# Redesigning a minibinder for an FCP1 homology domain

The target is an FCP1 homology domain-containing protein from a marine metagenome.

Target sequence: MDGVLVDLMGSIKKHLGTTKLNQGIIDGFFHGEAGTGTEFWAEAGWESGGKQLWRFIKQYKPQILSACPSVCGNDEKVIKGKVLWCRDNLRIQKNQVNIVQRKDKKNFAGKDIILIDDHSKNIREWESAGGTGILHVNTNSTIKQLKGLI

Starting binder: MTHDLTPEQLKLFDELMDKMDEAEDKGEDPQEAYDRLRKENPDDKVNFYQVLAVFGMNLGILLPKKGAKPFFQ

In silico complex, binder last:
């Protein structure tokens, strides 16, 4: 399961010391101290190709638009962890990080704004709202699509 | 993430996302909505950790198009 910049499932596996995930394990994680805390989110691992992508786009002053976990709610500890991750790994400030409910991502759409996202539903909603979407599969494909747009 | 789903899995995944959105719009507690939807869908049809990944750490990236103003000053 691939993200854009963060490997969430790999980070959960590493935290738990397991190579296997199932629904019960994931439910336990997101109800537990780590999933509702700051440290796990701040120390999450990079997705494969994520550093390459960021190196290419950082010159264009990107922002982050991230969903907050619904089952954790809009927990301040989780939000803080995500902001710290972005600060430490992307070298961007808190005001460049937008953490919202998934359904509200489309409210950031505008005709001159590109969203890179690995979730096809988010991309469809973004484009219906007038934005330009790139469905992220891998870094090379995303960079190819970005050429000519930025 | 969604590129790995079969057409059947993608349809169910989209339906679950719609139902979560509806529950949140009605003011239902997200945890209660998730627990209810999980009971309604057997573990092996759609891997619900894929749903949690979408809700949990979906770091999207915003970029201005060529010729547009940068997001700040």
């Amino acid at each position: 399961m691939d993200g854009v910049l963060v490997d969430l499932m790999g980070s959960i596996k590493k935290h738990l010391g397991t190579t296997k995930l199932n629904q019960g394990i994931i439910d336990g994680f997101f109800h537990g101290e780590a999933g509702t805390g700051t440290e796990f989110w701040a120390e999450a691992g990079w997705e494969s190709g994520g550093k390459q992508l960021w190196r290419f786009i950082k010159q264009y002053k990107p922002q982050i638009l991230s969903a907050c976990p619904s089952v954790c709610g809009n927990d301040e500890k989780v939000i803080k962890g995500k902001v710290l991750w972005c600060r430490d790994n992307l070298r961007i400030q808190k005001n460049q990080v937008n953490i919202v409910q998934r359904k509200d991502k489309k409210n950031f759409a505008g005709k001159d704004i590109i969203l890179i996202d690995d979730h096809s539903k988010n991309i469809r909603e973004w484009e219906s709202a007038g934005g330009t979407g790139i469905l992220h599969v891998n870094t090379n494909s995303t960079i190819k699509q970005l050429k000519g747009l930025i | 993430m969604t590129h790995d789903l079969t057409p059947e899995q993608l349809k169910l995944f989209d339906e679950l996302m719609d139902k979560m959105d509806e529950a949140e719009d009605k003011g239902e507690d997200p945890q209660e909505a998730y627990d209810r939807l999980r009971k309604e869908n057997p573990d092996d049809k759609v891997n619900f950790y894929q749903v949690l990944a979408v809700f949990g750490m979906n770091l999207g990236i915003l970029l201005p198009k060529k010729g547009a103003k940068p997001f700040f000053q």

Every structure and binding effect here comes from computation, not experiment.

## Round 1: Asp43Gln/Phe71Leu

The binder's loop residues Asp43 and Phe71 rest against the target, the first on Gln23 and the second on Gln63 and Ile113.

Carrying both changes, the binder is predicted to bind about as before. The replacements keep the same partners, suggesting some tolerance here. The starting sequence remains the working design.

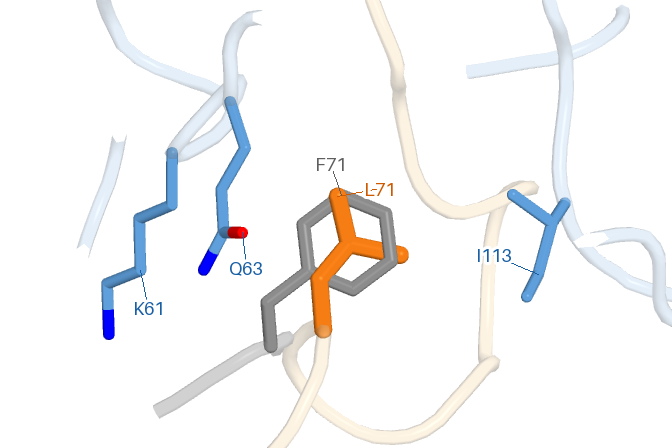
Phe71Leu near target Gln63 and Ile113, with the old side chain gray, the new one orange and target residues blue. Throughout, dashed lines are the polar contacts of just the one model drawn; the text goes by what most predictions agree on, which may be fewer bonds.

## Round 2: Asp25Ala/Gln31Phe/Asn47Phe/Val54Tyr

Binder Asp25 forms a salt bridge with target Lys103, and Gln31 hydrogen-bonds to target His31. In the third helix, Asn47 grazes target Gln23 and Val54 meets His119.

With these in place, the binder underperforms the working design in the model. Phe31 finds target Pro69, Val71 and Cys72, but the other replacements contribute almost no contact. Losing two polar links may outweigh that packing.

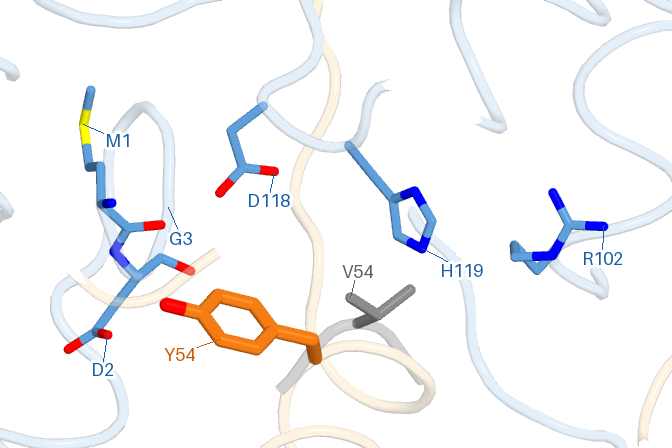
Val54Tyr with target Asp118 and His119.

## Round 3: Gln50Ile/Leu59Thr

Binder Gln50 brushes target Met1, while Leu59, in the binder's strand, lies against target Val6 and Trp85.

Predicted binding stays roughly where it was, and neither change is kept. Ile50 has no lasting partner, and Thr59 settles against target Ile64, so a smaller, uncharged side chain seems acceptable there.

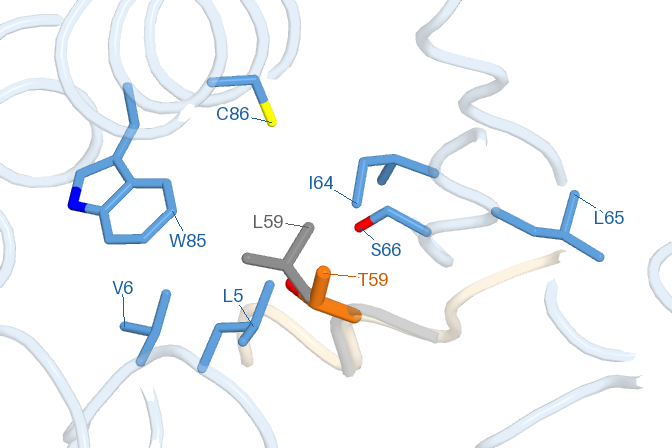
Leu59Thr among target Val6, Ile64 and Trp85.

## Round 4: Gln31His/Arg38Lys/Met57Phe/Gly60Ala

In the binder's second helix, Gln31 bonds to target His31 and Arg38 pairs with Asp27. Loop residue Met57 contacts target Val6, Leu8, Trp41 and Lys82, and Gly60 makes a backbone bond with Leu65.

These changes make the binder bind far better in the prediction, and it becomes the working design. Phe57 sits against target Trp41, Cys68, Val78 and Lys82, and Ala60 adds contact with Asp117. Binder His31 bonds to target Phe30's backbone, while Lys38 preserves the salt bridge. Fuller packing is a plausible cause, though no single change can take the credit.

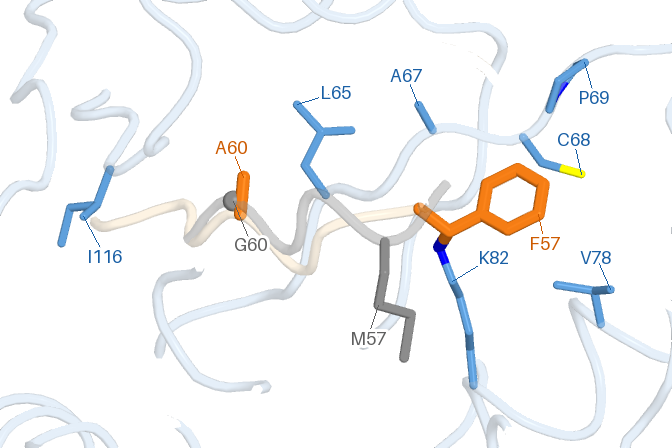
Met57Phe/Gly60Ala with target Leu65, Cys68, Val78 and Lys82.

## Round 5: Asn58Gly/Leu59Asp

Binder Asn58 hydrogen-bonds to target Lys105, Asp117 and Asp118. Beside it, Leu59 touches target Val6, Ile64 and Trp85.

Carrying this pair, the binder is expected to bind far worse than the working design. Glycine cannot make those side-chain bonds, and Asp59 turns to the backbone of target Val4 through Val6. Since threonine seemed tolerated at 59, burying a charge may be costlier than losing bulk.

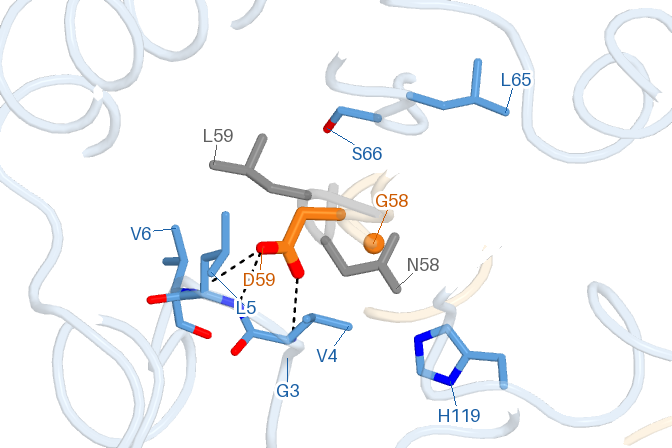
Leu59Asp/Asn58Gly near target Val4, Leu5, Val6 and Ser66.

## Round 6: Asp21Glu/Val51Phe

Asp21, in the binder's first helix, pairs with target Arg102. Val51, in the third, leans on target Ile26 and Phe30.

With both in place, modelled binding falls far below the working design. Glu21 retains the salt bridge, but Phe51 has no stable target contact. The ring may be too large for valine's spot.

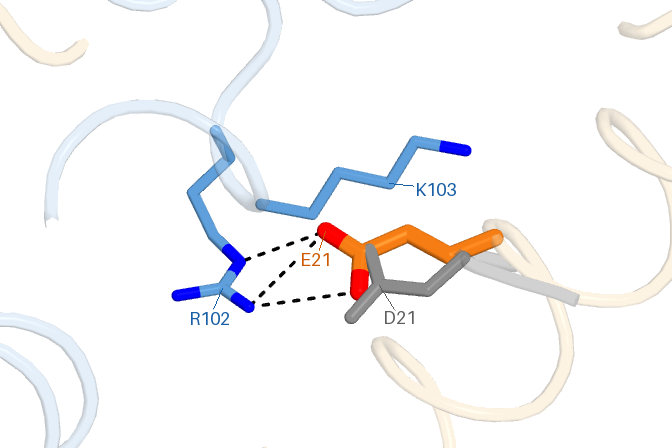
Asp21Glu beside target Arg102 and Lys103.

## Round 7: Asp18Ala/Phe48Tyr

Binder Asp18 pairs with target Lys121, and Phe48 nestles among target Met9, Leu21, Asn22, Gln23 and Ile26.

Predicted binding gets much worse. Ala18 gives up the salt bridge and Tyr48 keeps only target Met9, perhaps because its hydroxyl fits poorly. Either loss could matter.

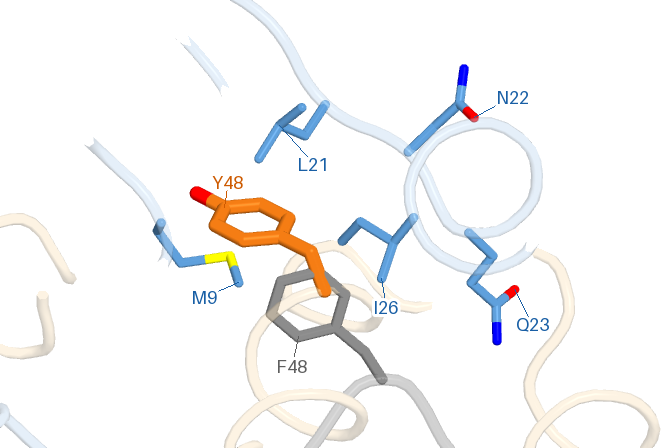
Phe48Tyr with target Met9, Gln23 and Ile26.

## Round 8: Phe48Tyr/Val54Gln/Leu63Gly/Lys65Met

Binder Phe48 occupies that same patch, and Val54 skims target Pro69. Strand residue Leu63 fits among target Ile57, Pro62, Ile114 and Leu146, while Lys65 hydrogen-bonds to Thr132.

This set makes the binder far weaker in the model. Tyr48 again has fewer partners, and Gln54 remains peripheral. Gly63 and Met65 hold their backbone bonds but lose the hydrophobic packing and the Thr132 bond, respectively. Backbone pairing alone appears insufficient.

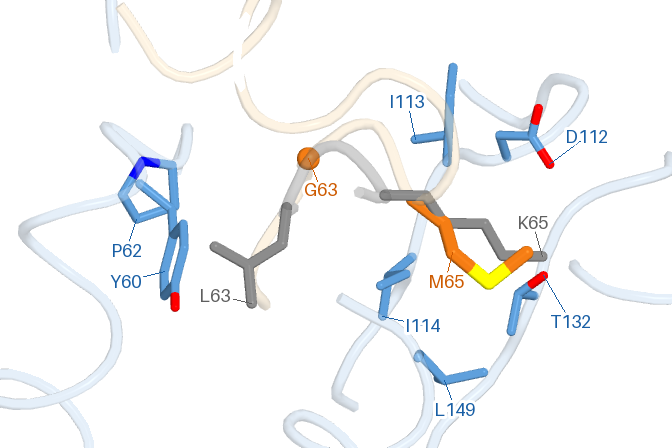
Lys65Met/Leu63Gly near target Pro62, Ile114 and Thr132.

## Round 9: Asp29Ser/Phe55Leu/Gly56Ile/Lys65Val

Binder Asp29 touches target Val71, and Phe55 covers Phe30 and Pro69. Binder Gly56 lightly contacts the area around target Trp41, and Lys65 reaches Thr132.

Carrying all four, the binder is predicted to bind far worse than the working design. Ser29 drifts from the target, Leu55 shifts to target Arg102, and Ile56 takes over Phe30 and Pro69. That rearrangement may strain the loop, and Val65 also forfeits the Thr132 bond.

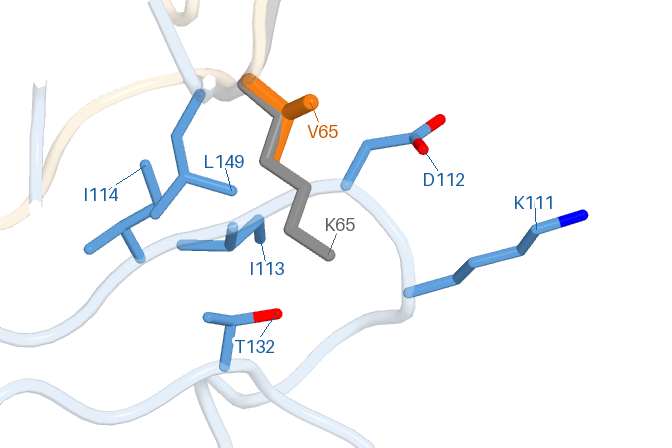
Lys65Val with target Asp112, Ile114 and Thr132.

## Round 10: Phe48Tyr/Val51Ile/Pro64Ile/Lys65Arg

Binder Phe48 and Val51 share target Ile26. At the strand's end, Pro64 brushes target Asp112, and Lys65 bonds to Thr132.

With these in place, the binder falls well short of the working design in the prediction. Tyr48 and Ile64 make only glancing contact, and Ile51 makes none that lasts. Arg65 stays positive yet misses target Thr132, hinting that lysine's shape matters too.

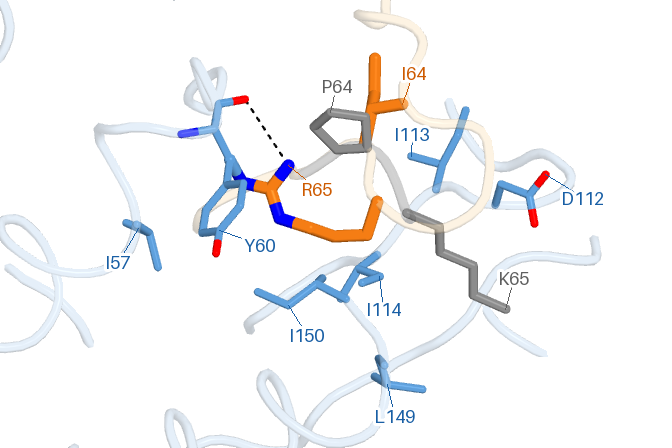
Lys65Arg/Pro64Ile near target Asp112, Ile114 and Ile150.

## Round 11: Asp25Ala/His31Phe

Binder Asp25 pairs with target Lys103, and the binder's His31 bonds to the backbone of target Phe30.

Computed binding drops sharply. Ala25 hardly reaches the lysine, and Phe31 lies on target Val71 without a hydrogen bond. The same two replacements appeared in round 2, so at least one of these positions probably favors its polar residue.

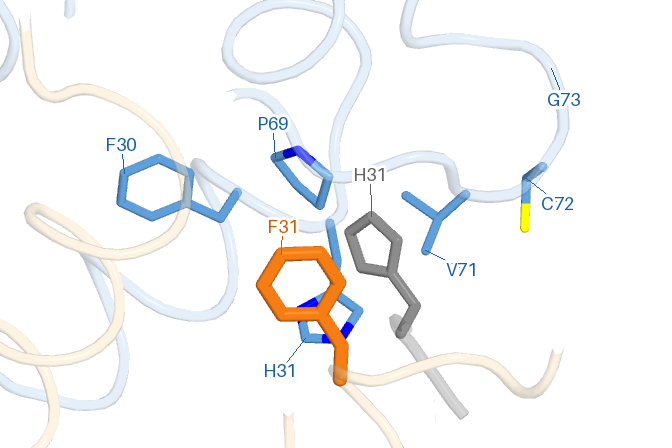
His31Phe beside target Phe30, His31 and Val71.

## Round 12: Asp14Arg/Asp29Ala/Leu52His/Leu62Ile

Binder Asp14 pairs with target Arg124, and Asp29 touches Val71. Binder Leu52 sits among target Leu8, Met9, Ile26 and Phe30, while Leu62 meets Gln63, Leu65 and Trp126.

These changes leave the binder with much weaker predicted binding. Ile62 keeps its partners, but Arg14 and Ala29 lose theirs and His52 largely withdraws. Reversing a charge opposite arginine and putting a polar ring on a greasy patch are both likely costs.

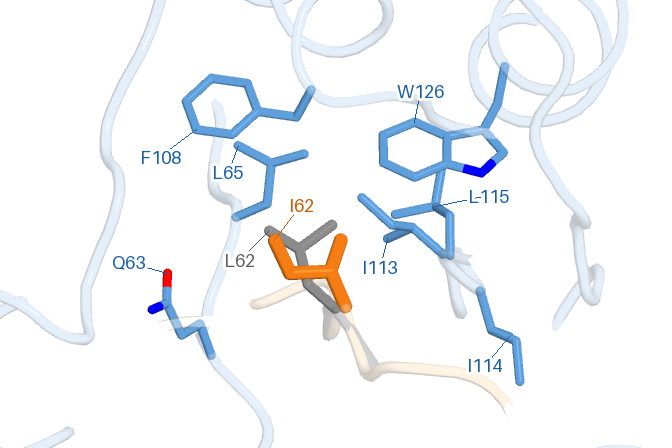
Leu62Ile with target Gln63, Leu65, Leu115 and Trp126.

## Round 13: Glu28Phe/His31Asn/Ala68Pro/Phe72Lys

Binder Glu28 grazes target Val71, and binder His31 bonds to target Phe30. In the tail, Ala68 touches target Asp112, and Phe72 meets Gln63, Asn95 and Gln96.

Carrying this set, the binder is modelled as far worse than the working design. Asn31 bonds to target Cys72's backbone instead, and the other three have no lasting contact. A loosened tail may contribute.

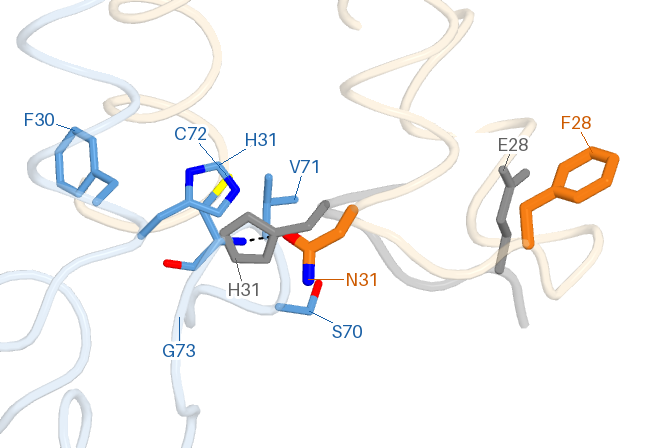
His31Asn/Glu28Phe near target Phe30, Val71 and Cys72.

## Round 14: Val51Tyr/Leu63Val

Binder Val51 touches target Ile26 and Phe30, and Leu63 fills the pocket lined by target Ile57, Ile114 and Leu146.

With both in place, the binder is expected to underperform the working design by a wide margin. Tyr51 keeps both partners, so its contacts reveal no obvious problem. Val63, like glycine earlier, retains only the backbone bond and is probably too short for the pocket.

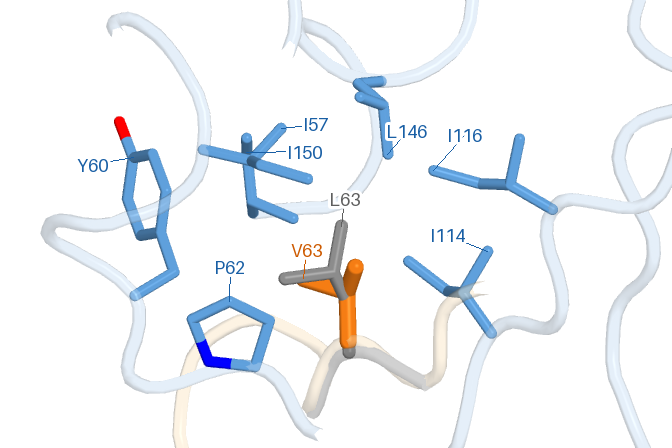
Leu63Val among target Ile57, Pro62, Ile114 and Leu146.

## Round 15: Asp21Glu/Phe48Gln

Binder Asp21 pairs with target Arg102 but also lies near the like-charged Glu125. Binder Phe48 spans the patch between target Met9 and Ile26.

Predicted binding improves, and this becomes the working design. Glu21 keeps the salt bridge without the close like charge. Gln48 packs less widely but touches target Ile26 and gains a backbone hydrogen bond to Gln23, while binder Thr2 now bonds to target Asp118. These polar gains may explain the result. Glu21 also appeared in round 6, which points to Phe51 as the likelier problem there.

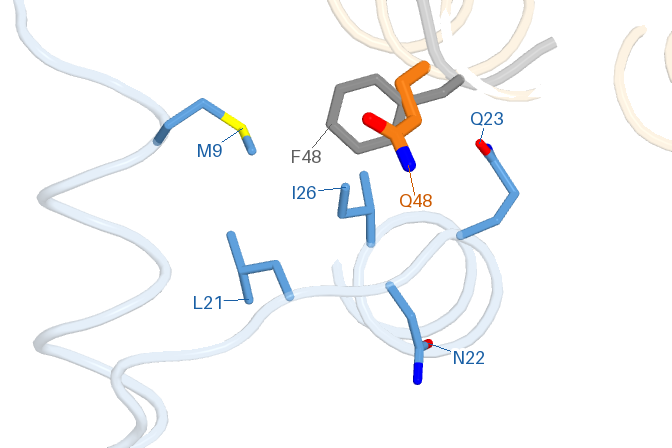
Phe48Gln with target Met9, Gln23 and Ile26.

## Round 16: Glu28Leu/Phe57Lys/Ala60Met/Ile61Phe

Binder Glu28 has no regular partner, whereas Phe57 is surrounded by target Val6, Trp41, Ala44, Lys82 and Trp85. In the strand, Ala60 touches target Asp117, and Ile61 meets Leu5, Ile57 and Ile116.

These changes make the binder far worse in the prediction. Leu28 only skims target Val71, and Lys57 abandons the aromatic pocket, plausibly a major cost. Met60 and Phe61 gain contacts but may crowd the strand.

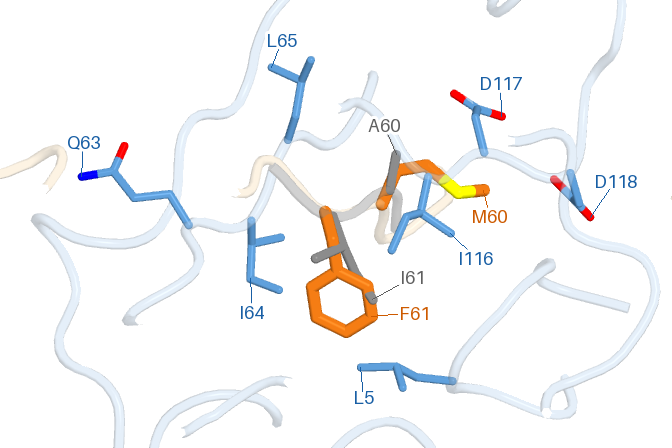
Ile61Phe/Ala60Met near target Leu5, Ile116 and Asp117.

## What this target wants

The best design comes from round 15 and is predicted to bind far better than the start, with a confidently modelled interface. It carries Asp21Glu/Gln31His/Arg38Lys/Phe48Gln/Met57Phe/Gly60Ala.

Final binder: MTHDLTPEQLKLFDELMDKMEEAEDKGEDPHEAYDRLKKENPDDKVNQYQVLAVFGFNLAILLPKKGAKPFFQ

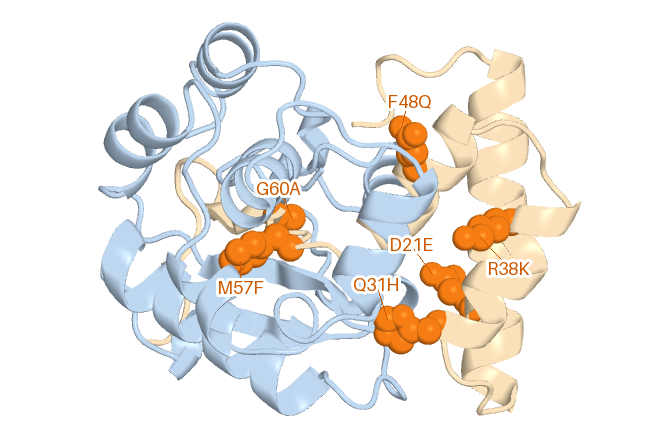
The final complex, with the target pale blue, the binder pale orange and changed side chains as orange spheres.

The predictions favor a binder strand that pairs with the target's backbone and fills the neighboring pockets. That means alanine at 60, isoleucine at 61 and leucine at 63, with Phe57 against the target's tryptophans, Asn58 beside it and Lys65 reaching target Thr132.

On the helices, they favor acidic residues at 14, 18, 21 and 25 facing target Arg124, Lys121, Arg102 and Lys103, plus Lys38 opposite target Asp27. Binder Val51, Leu52 and Phe55 cover target Phe30, while polar histidine and glutamine suit positions 31 and 48.

Designs fare worse in the model when they carry a charge at 57 or 59, a smaller residue at 63, a larger one at 51, tyrosine at 48, a replacement for Lys65 or a broken salt bridge. Because every round combines changes, these preferences are inferences from the overall pattern.